# Editing an antibody Fv against a DksA C4-type domain

The binder covers a cysteine-bearing loop, a nearby glycine-containing turn and parts of the flanking helices on the DksA C4-type domain-containing protein of Odoribacter splanchnicus.

Target sequence: MNGKICALDEFKEFLKQLVESGRLEGTELGVAKLVLGKGYGVLSPEQMKVFDRMIDTNVIENCQRCGVPIPWEEMFIAIDNGGYCCYCQHMMEKIEKE

Starting Fv: VH: EVQLVESGGGLVQPGKSLKLSCEASGFTFSSYLMHWVRQAPGRGLESVAYISGDGDYTKYADAVKGRFTVSRDNAKNLLFLQMNILKSEDTAMYYCARQKRGLDYWGQGTMVTVSS VL: DIQMTQSPSSLPASLGDRVTINCQASQDVSNYLNWYQQKPGKAPKLLIYYAAKLADGVPSRFSGSGSGRDSSFTISSLESEDIGSYYCQQRKGMPYTFGPGTKLEIK

Co-folded model of the target and the binder:
Amino acid sequence: MNGKICALDEFKEFLKQLVESGRLEGTELGVAKLVLGKGYGVLSPEQMKVFDRMIDTNVIENCQRCGVPIPWEEMFIAIDNGGYCCYCQHMMEKIEKE
Amino acid sequence: EVQLVESGGGLVQPGKSLKLSCEASGFTFSSYLMHWVRQAPGRGLESVAYISGDGDYTKYADAVKGRFTVSRDNAKNLLFLQMNILKSEDTAMYYCARQKRGLDYWGQGTMVTVSS
Amino acid sequence: DIQMTQSPSSLPASLGDRVTINCQASQDVSNYLNWYQQKPGKAPKLLIYYAAKLADGVPSRFSGSGSGRDSSFTISSLESEDIGSYYCQQRKGMPYTFGPGTKLEIK
């Protein structure tokens, strides 16, 4: 995880959604809130490892249908819908029963 | 309906190259992530490579990185696996498979034997 | 890479038995876990996706459960056509790895 990605408005919105969802607890929750409030750069090396692992565990990098990377603005919806970008989710709902 | 047909397997010597093809029909090929999966005789399934529907994103198993290249021609509904610097451990049945909710359609496979 | 294990590696069973196969991942894969059946001489067939959802056309005697690191696959009443090998596969992270397989045999 790097500071440029953590500064993106869409990443911050995803992180906020993740915090508010109740999916995080303990040290992971504390570190996530710290990044939201003060940014990635304030984390110790140990805290960076916790944050990076938490992100890796909670995100799905590529759409499970088309394989295209899922953008941050779709990420929270995607982790809730089984790992699909918005376009593929729509297409599967429209064509449903494949 | 959905069909996947592999071809291009055969007997090759170590260090040589082989190109596999998979012809897809019955679905919008360009919309789907595609996989190559192999199975050595008497062994389990091993993921080899995959490629996004648009062709822009590829991933490889460590055992084949730098030697194998996955590609696709969406206009012709073809998936390819270029296999270079073949080794005896690459001997396997090679399947192509479509991903949607899982690998929901598989071809019948094409056998690659690497032997001197 | 996310390593996958399965237990047992071989499973002799009688017709009508309830059969359970377990799958473990080296890290949390959430529900991004699938189960495949491979009959001798055939390509694999998708049975279960997203940990517990039944693929189209798959009989209801097949089921899956679990999430995270531990998942299981169950056949409620074994039939003769269920003989073959069963594989779990994670799709959380690249490469999408398979378990080593479980060979299901009639005693």

All structures and binding changes here are computed from predicted interfaces, not measured. Binder residues carry the prefix H: (heavy chain) or L: (light chain), target residues carry none, and numbering is sequential along each chain. Each variant is compared with the parent sequence, the best design at that point.

## 1. R to I at position H:101

In CDR-H3, H:R101 lies against M92 and forms a salt bridge with E96. Isoleucine is predicted to impair binding severely, and the edit is dropped. No reliable pose emerges. Isoleucine could suit the methionine, but it cannot pair with E96, which probably explains the loss.

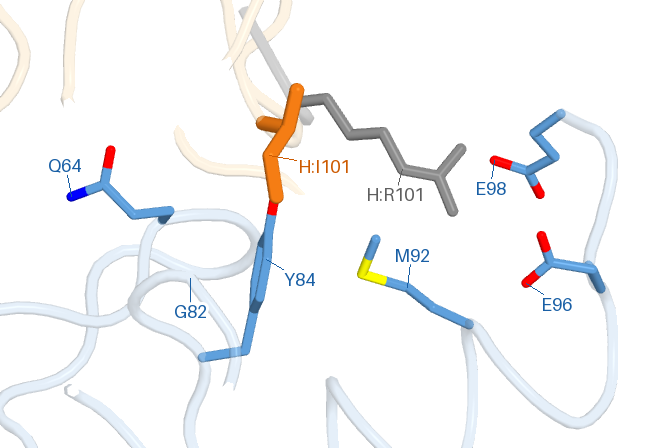
R (gray) to I (orange) at position H:101 is overlaid on the parent pose, with target residues including M92 and E96 in blue. Each close-up shows one of several predicted models, with close polar atoms joined by dashes; the text counts only contacts that most of the models share.

## 2. Y to K at position L:50

L:Y50 in CDR-L2 rests on G82. With lysine, the complex is predicted to be much less stable, so the tyrosine stays. The variant cannot be placed with confidence. Glycine leaves its backbone exposed, and a broad ring may cover it better than a flexible, charged chain.

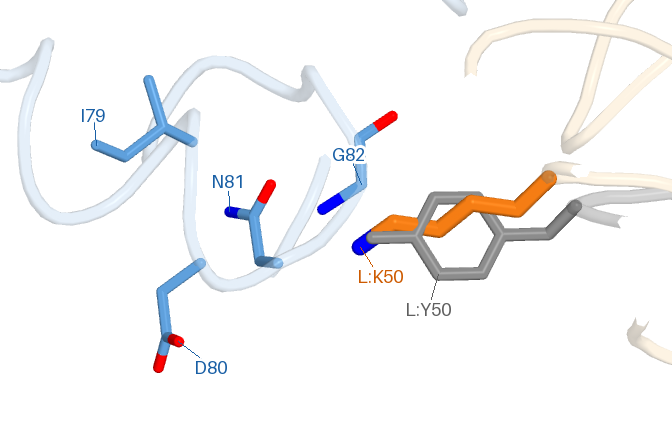
Y to K at position L:50 is shown beside I79, D80, N81 and G82.

## 3. K to G at position L:92

L:K92 in CDR-L3 hydrogen-bonds to the backbone of D56 and V59 and touches T57. Glycine is predicted to destabilize the complex greatly and is not kept. Its contacts are uncertain, but removing the side chain presumably removes the amine that reaches those backbone carbonyls.

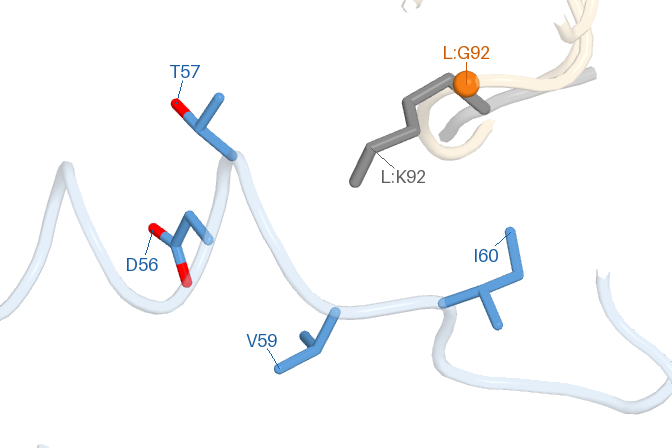
K to G at position L:92 is overlaid on the parent pose near D56, T57 and V59.

## 4. Y to F at position H:50

H:Y50 in CDR-H2 only grazes N62. Removing its hydroxyl is predicted to impair binding, and the parent sequence stands. The Fv adopts a different pose, with the phenylalanine against R65, C66 and G67. The hydroxyl may help set the original orientation, and extra contact at one residue need not improve the whole interface.

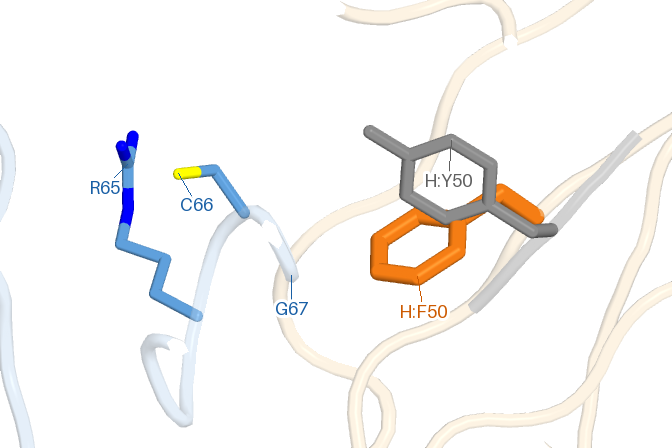
Y to F at position H:50 is shown near R65, C66 and G67, with the parent binder overlaid on the variant's pose.

## 5. Y to S at position L:32

The ring of L:Y32 in CDR-L1 spans I60, G82 and G83. Serine brings a large predicted loss of binding and is discarded. The model finds no dependable arrangement. Serine keeps a hydroxyl but is probably too small to cover this patch of aliphatic side chain and bare backbone.

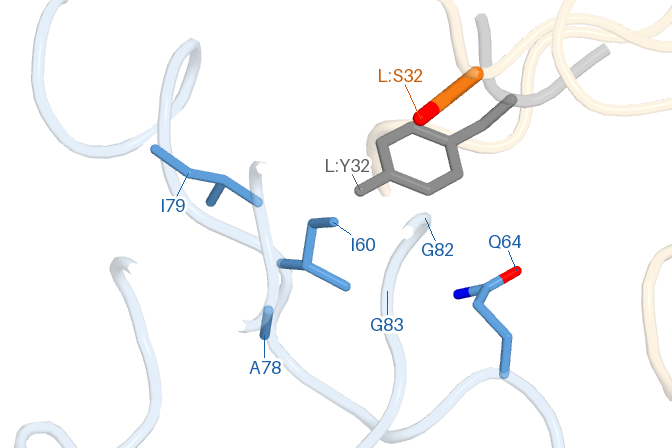
Y to S at position L:32 appears with I60, Q64, G82 and G83.

## 6. Y to A at position H:57

H:Y57 in CDR-H2 sits against P69. Alanine is predicted to destabilize the complex sharply, so the edit is set aside. The resulting pose is unreliable. Aromatic rings stack well on proline, and a methyl group likely cannot replace that surface.

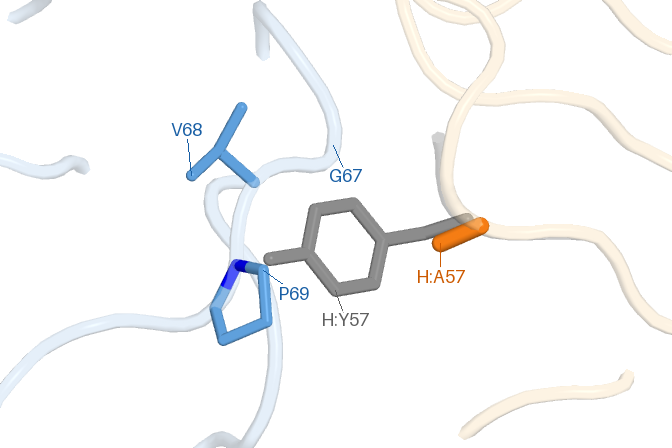
Y to A at position H:57 is overlaid on the parent pose beside G67, V68 and P69.

## 7. Y to L at position L:96

L:Y96 in CDR-L3 makes only marginal contact with Q64. Leucine is predicted to impair binding badly and is not carried forward. No clear binding mode results, and so slight a contact does not explain the loss. The ring may instead support neighboring binder loops.

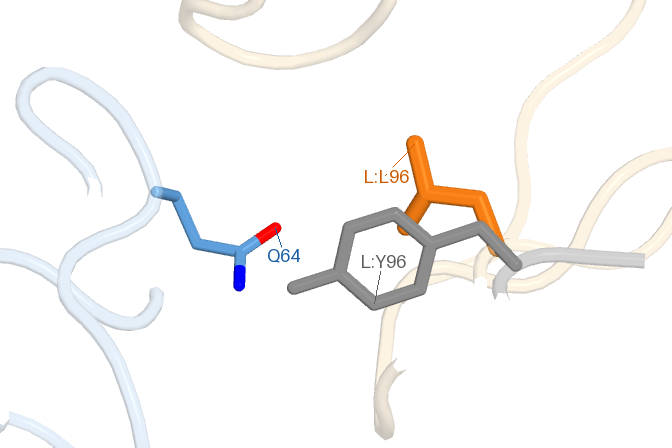
Y to L at position L:96 is overlaid on the parent pose next to Q64.

## 8. G to I at position H:53

H:G53 in CDR-H2 shares a main-chain hydrogen bond with C66. The prediction for isoleucine is a strongly destabilized complex, and glycine remains. The variant's placement is uncertain. A bulky, branched side chain may block the close approach or disfavor the backbone shape that this bond needs.

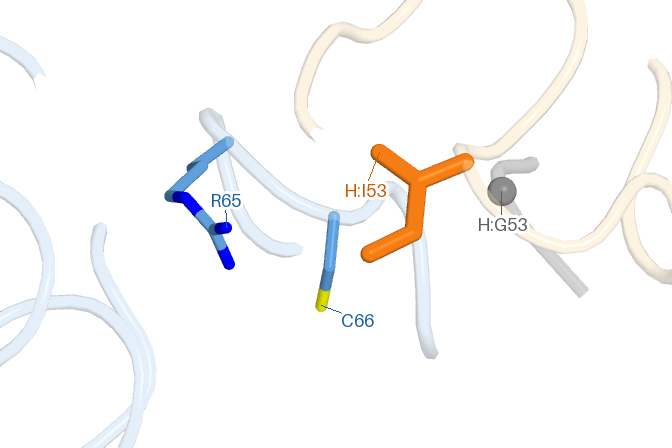
G to I at position H:53 is drawn with R65 and C66.

## 9. Y to H at position L:50

This edit gives L:Y50, which covers G82, a smaller and more polar ring. It is predicted to impair binding heavily, leaving the parent sequence unchanged. There is no trustworthy pose. Together with the lysine result, this suggests that the site depends on tyrosine's size or hydroxyl, beyond aromaticity alone.

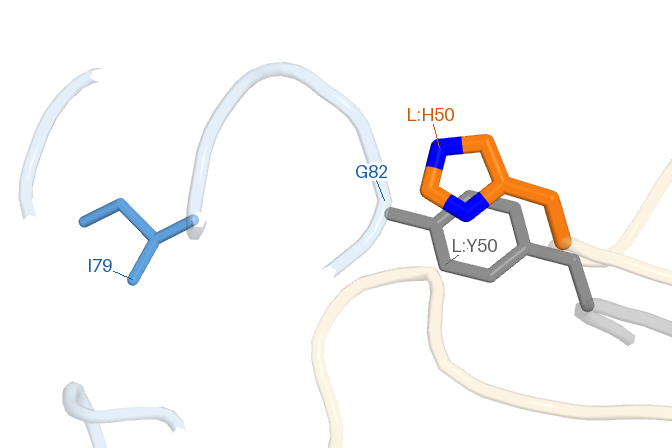
Y to H at position L:50 is shown with I79 and G82.

## 10. K to R at position L:92

Arginine retains the positive charge of L:K92, which bonds to the D56 and V59 backbone. The edit is predicted to destabilize the complex severely and is rejected. New contacts cannot be assigned. Charge alone appears insufficient, perhaps because the flat guanidinium group fits poorly where a compact amine sits.

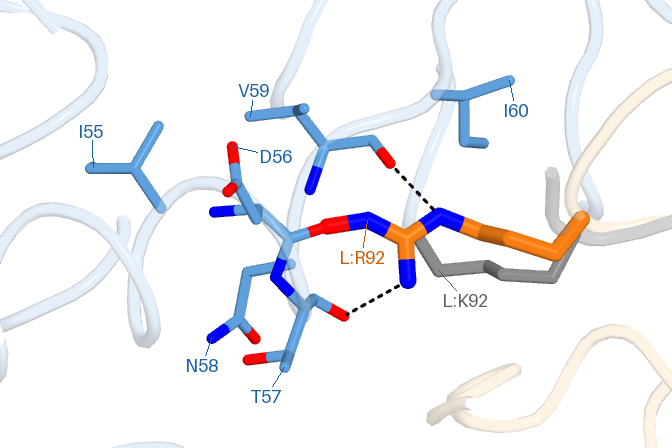
K to R at position L:92 is drawn against the target stretch from I55 to I60.

## 11. S to E at position H:31

H:S31 in CDR-H1 just brushes R65 and C66. Glutamate is predicted to improve binding, and this variant becomes the parent sequence. H:E31 forms a salt bridge with R65 and both hydrogen-bonds to and leans on Y87. The longer, acidic side chain probably helps by engaging partners that serine leaves largely unused.

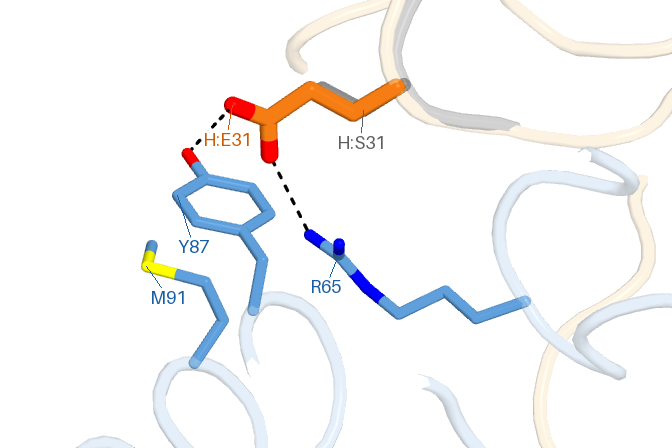
S to E at position H:31 appears with R65, Y87 and M91.

## 12. K to S at position L:92

A short polar side chain replaces L:K92, which touches T57 and bonds to the backbone on either side of it. Predicted binding falls steeply, so lysine is retained. The model settles on no convincing pose. Given the glycine and arginine results, the site seems to need both lysine's reach and the shape of its tip.

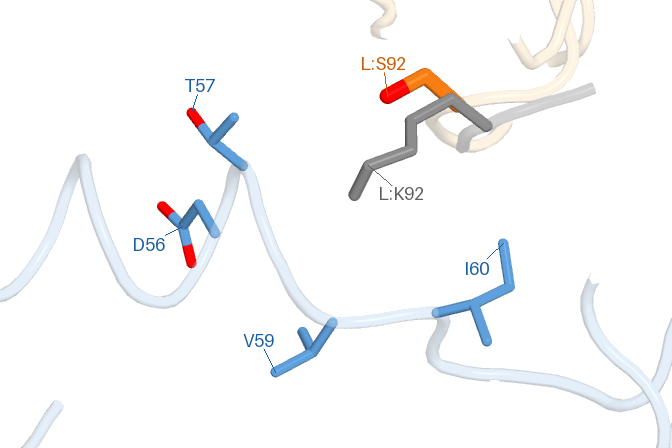
K to S at position L:92 is overlaid on the parent pose near D56, T57 and V59.

## 13. K to L at position H:100

In the parent sequence, H:K100 of CDR-H3 contacts M92 and makes a backbone hydrogen bond to Y84. Leucine is predicted to stabilize the complex and is carried forward. It lies against M92 and R65, without the Y84 bond. Elsewhere, H:L33 gains contact with C66, while H:Y57 loses contact with V68. A nonpolar side chain plausibly suits the methionine and avoids placing a positive charge beside R65.

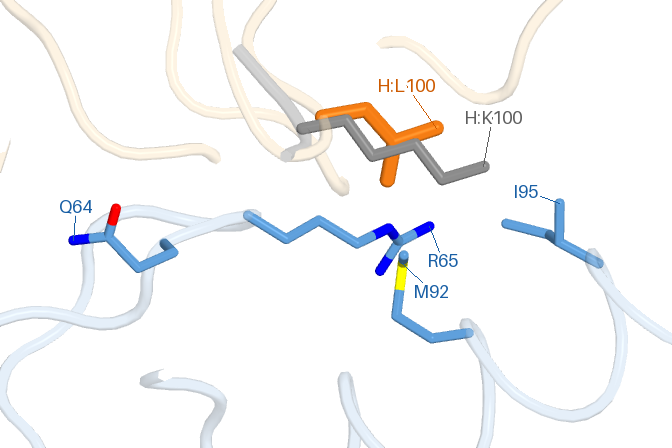
K to L at position H:100 is shown among Q64, R65, M92 and I95.

## 14. R to G at position L:91

L:R91 in CDR-L3 presses against Q64 and hydrogen-bonds to it. Removing the side chain is predicted to improve binding, and the edit joins the parent sequence. L:G91 holds Q64 through a backbone hydrogen bond, and H:Y57 regains V68. The contacts only partly explain the gain, which may reflect less crowding around Q64.

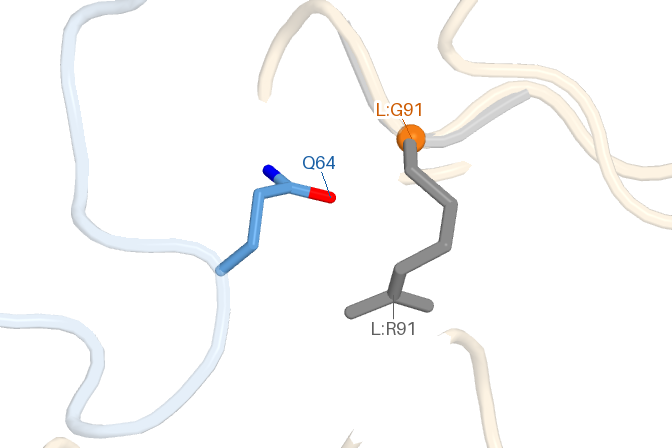
R to G at position L:91 is drawn next to Q64.

## 15. E to D at position H:31

This edit shortens H:E31, the partner of R65 and Y87, by one methylene group. Binding is predicted to be essentially unchanged, and glutamate stays. Aspartate preserves the salt bridge and the hydrogen bond and rests against both residues, suggesting that the carboxylate matters more than its exact reach.

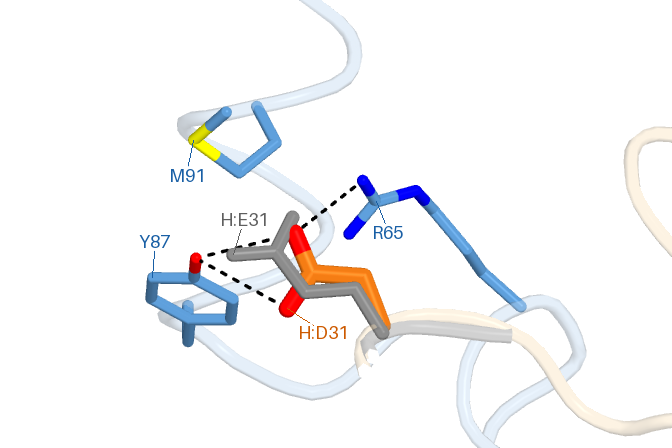
E to D at position H:31 appears with R65, Y87 and M91.

## The resulting design

The best design comes from variant 14 and combines S to E at position H:31, K to L at position H:100 and R to G at position L:91. It is predicted to bind far better than the starting Fv.

Final Fv: VH: EVQLVESGGGLVQPGKSLKLSCEASGFTFSEYLMHWVRQAPGRGLESVAYISGDGDYTKYADAVKGRFTVSRDNAKNLLFLQMNILKSEDTAMYYCARQLRGLDYWGQGTMVTVSS VL: DIQMTQSPSSLPASLGDRVTINCQASQDVSNYLNWYQQKPGKAPKLLIYYAAKLADGVPSRFSGSGSGRDSSFTISSLESEDIGSYYCQQGKGMPYTFGPGTKLEIK

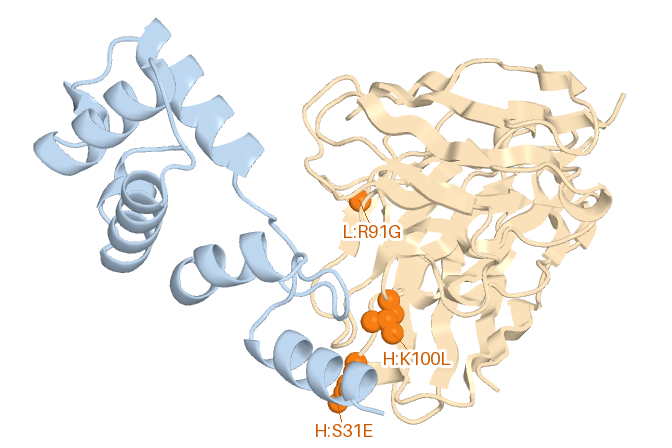
The whole final complex shows the target in pale blue and the binder in pale orange, with side chains that differ from the start as orange spheres.

## What this target wants from a binder

The predictions favor close backbone pairing along the target's central loop, where H:L33 bonds to R65, H:G53 to C66 and H:Q99 to the Q64 backbone. Around this core they favor an acid at H:31 for R65 and Y87, a nonpolar leucine at H:100 against R65 and M92, and glycine over arginine at L:91 beside Q64.

Toward the edges, they favor arginine at H:101 for E96 and specifically lysine at L:92 for the D56 and V59 backbone. Tyrosines at L:32 and L:50 cover the glycine turn, and another at H:57 covers V68 and P69.

The modelled results argue against shrinking these rings, adding bulk at H:53 or assuming that a similar side chain is a safe swap. They also favor keeping the tyrosines at H:50 and L:96, even though both make little contact with the target.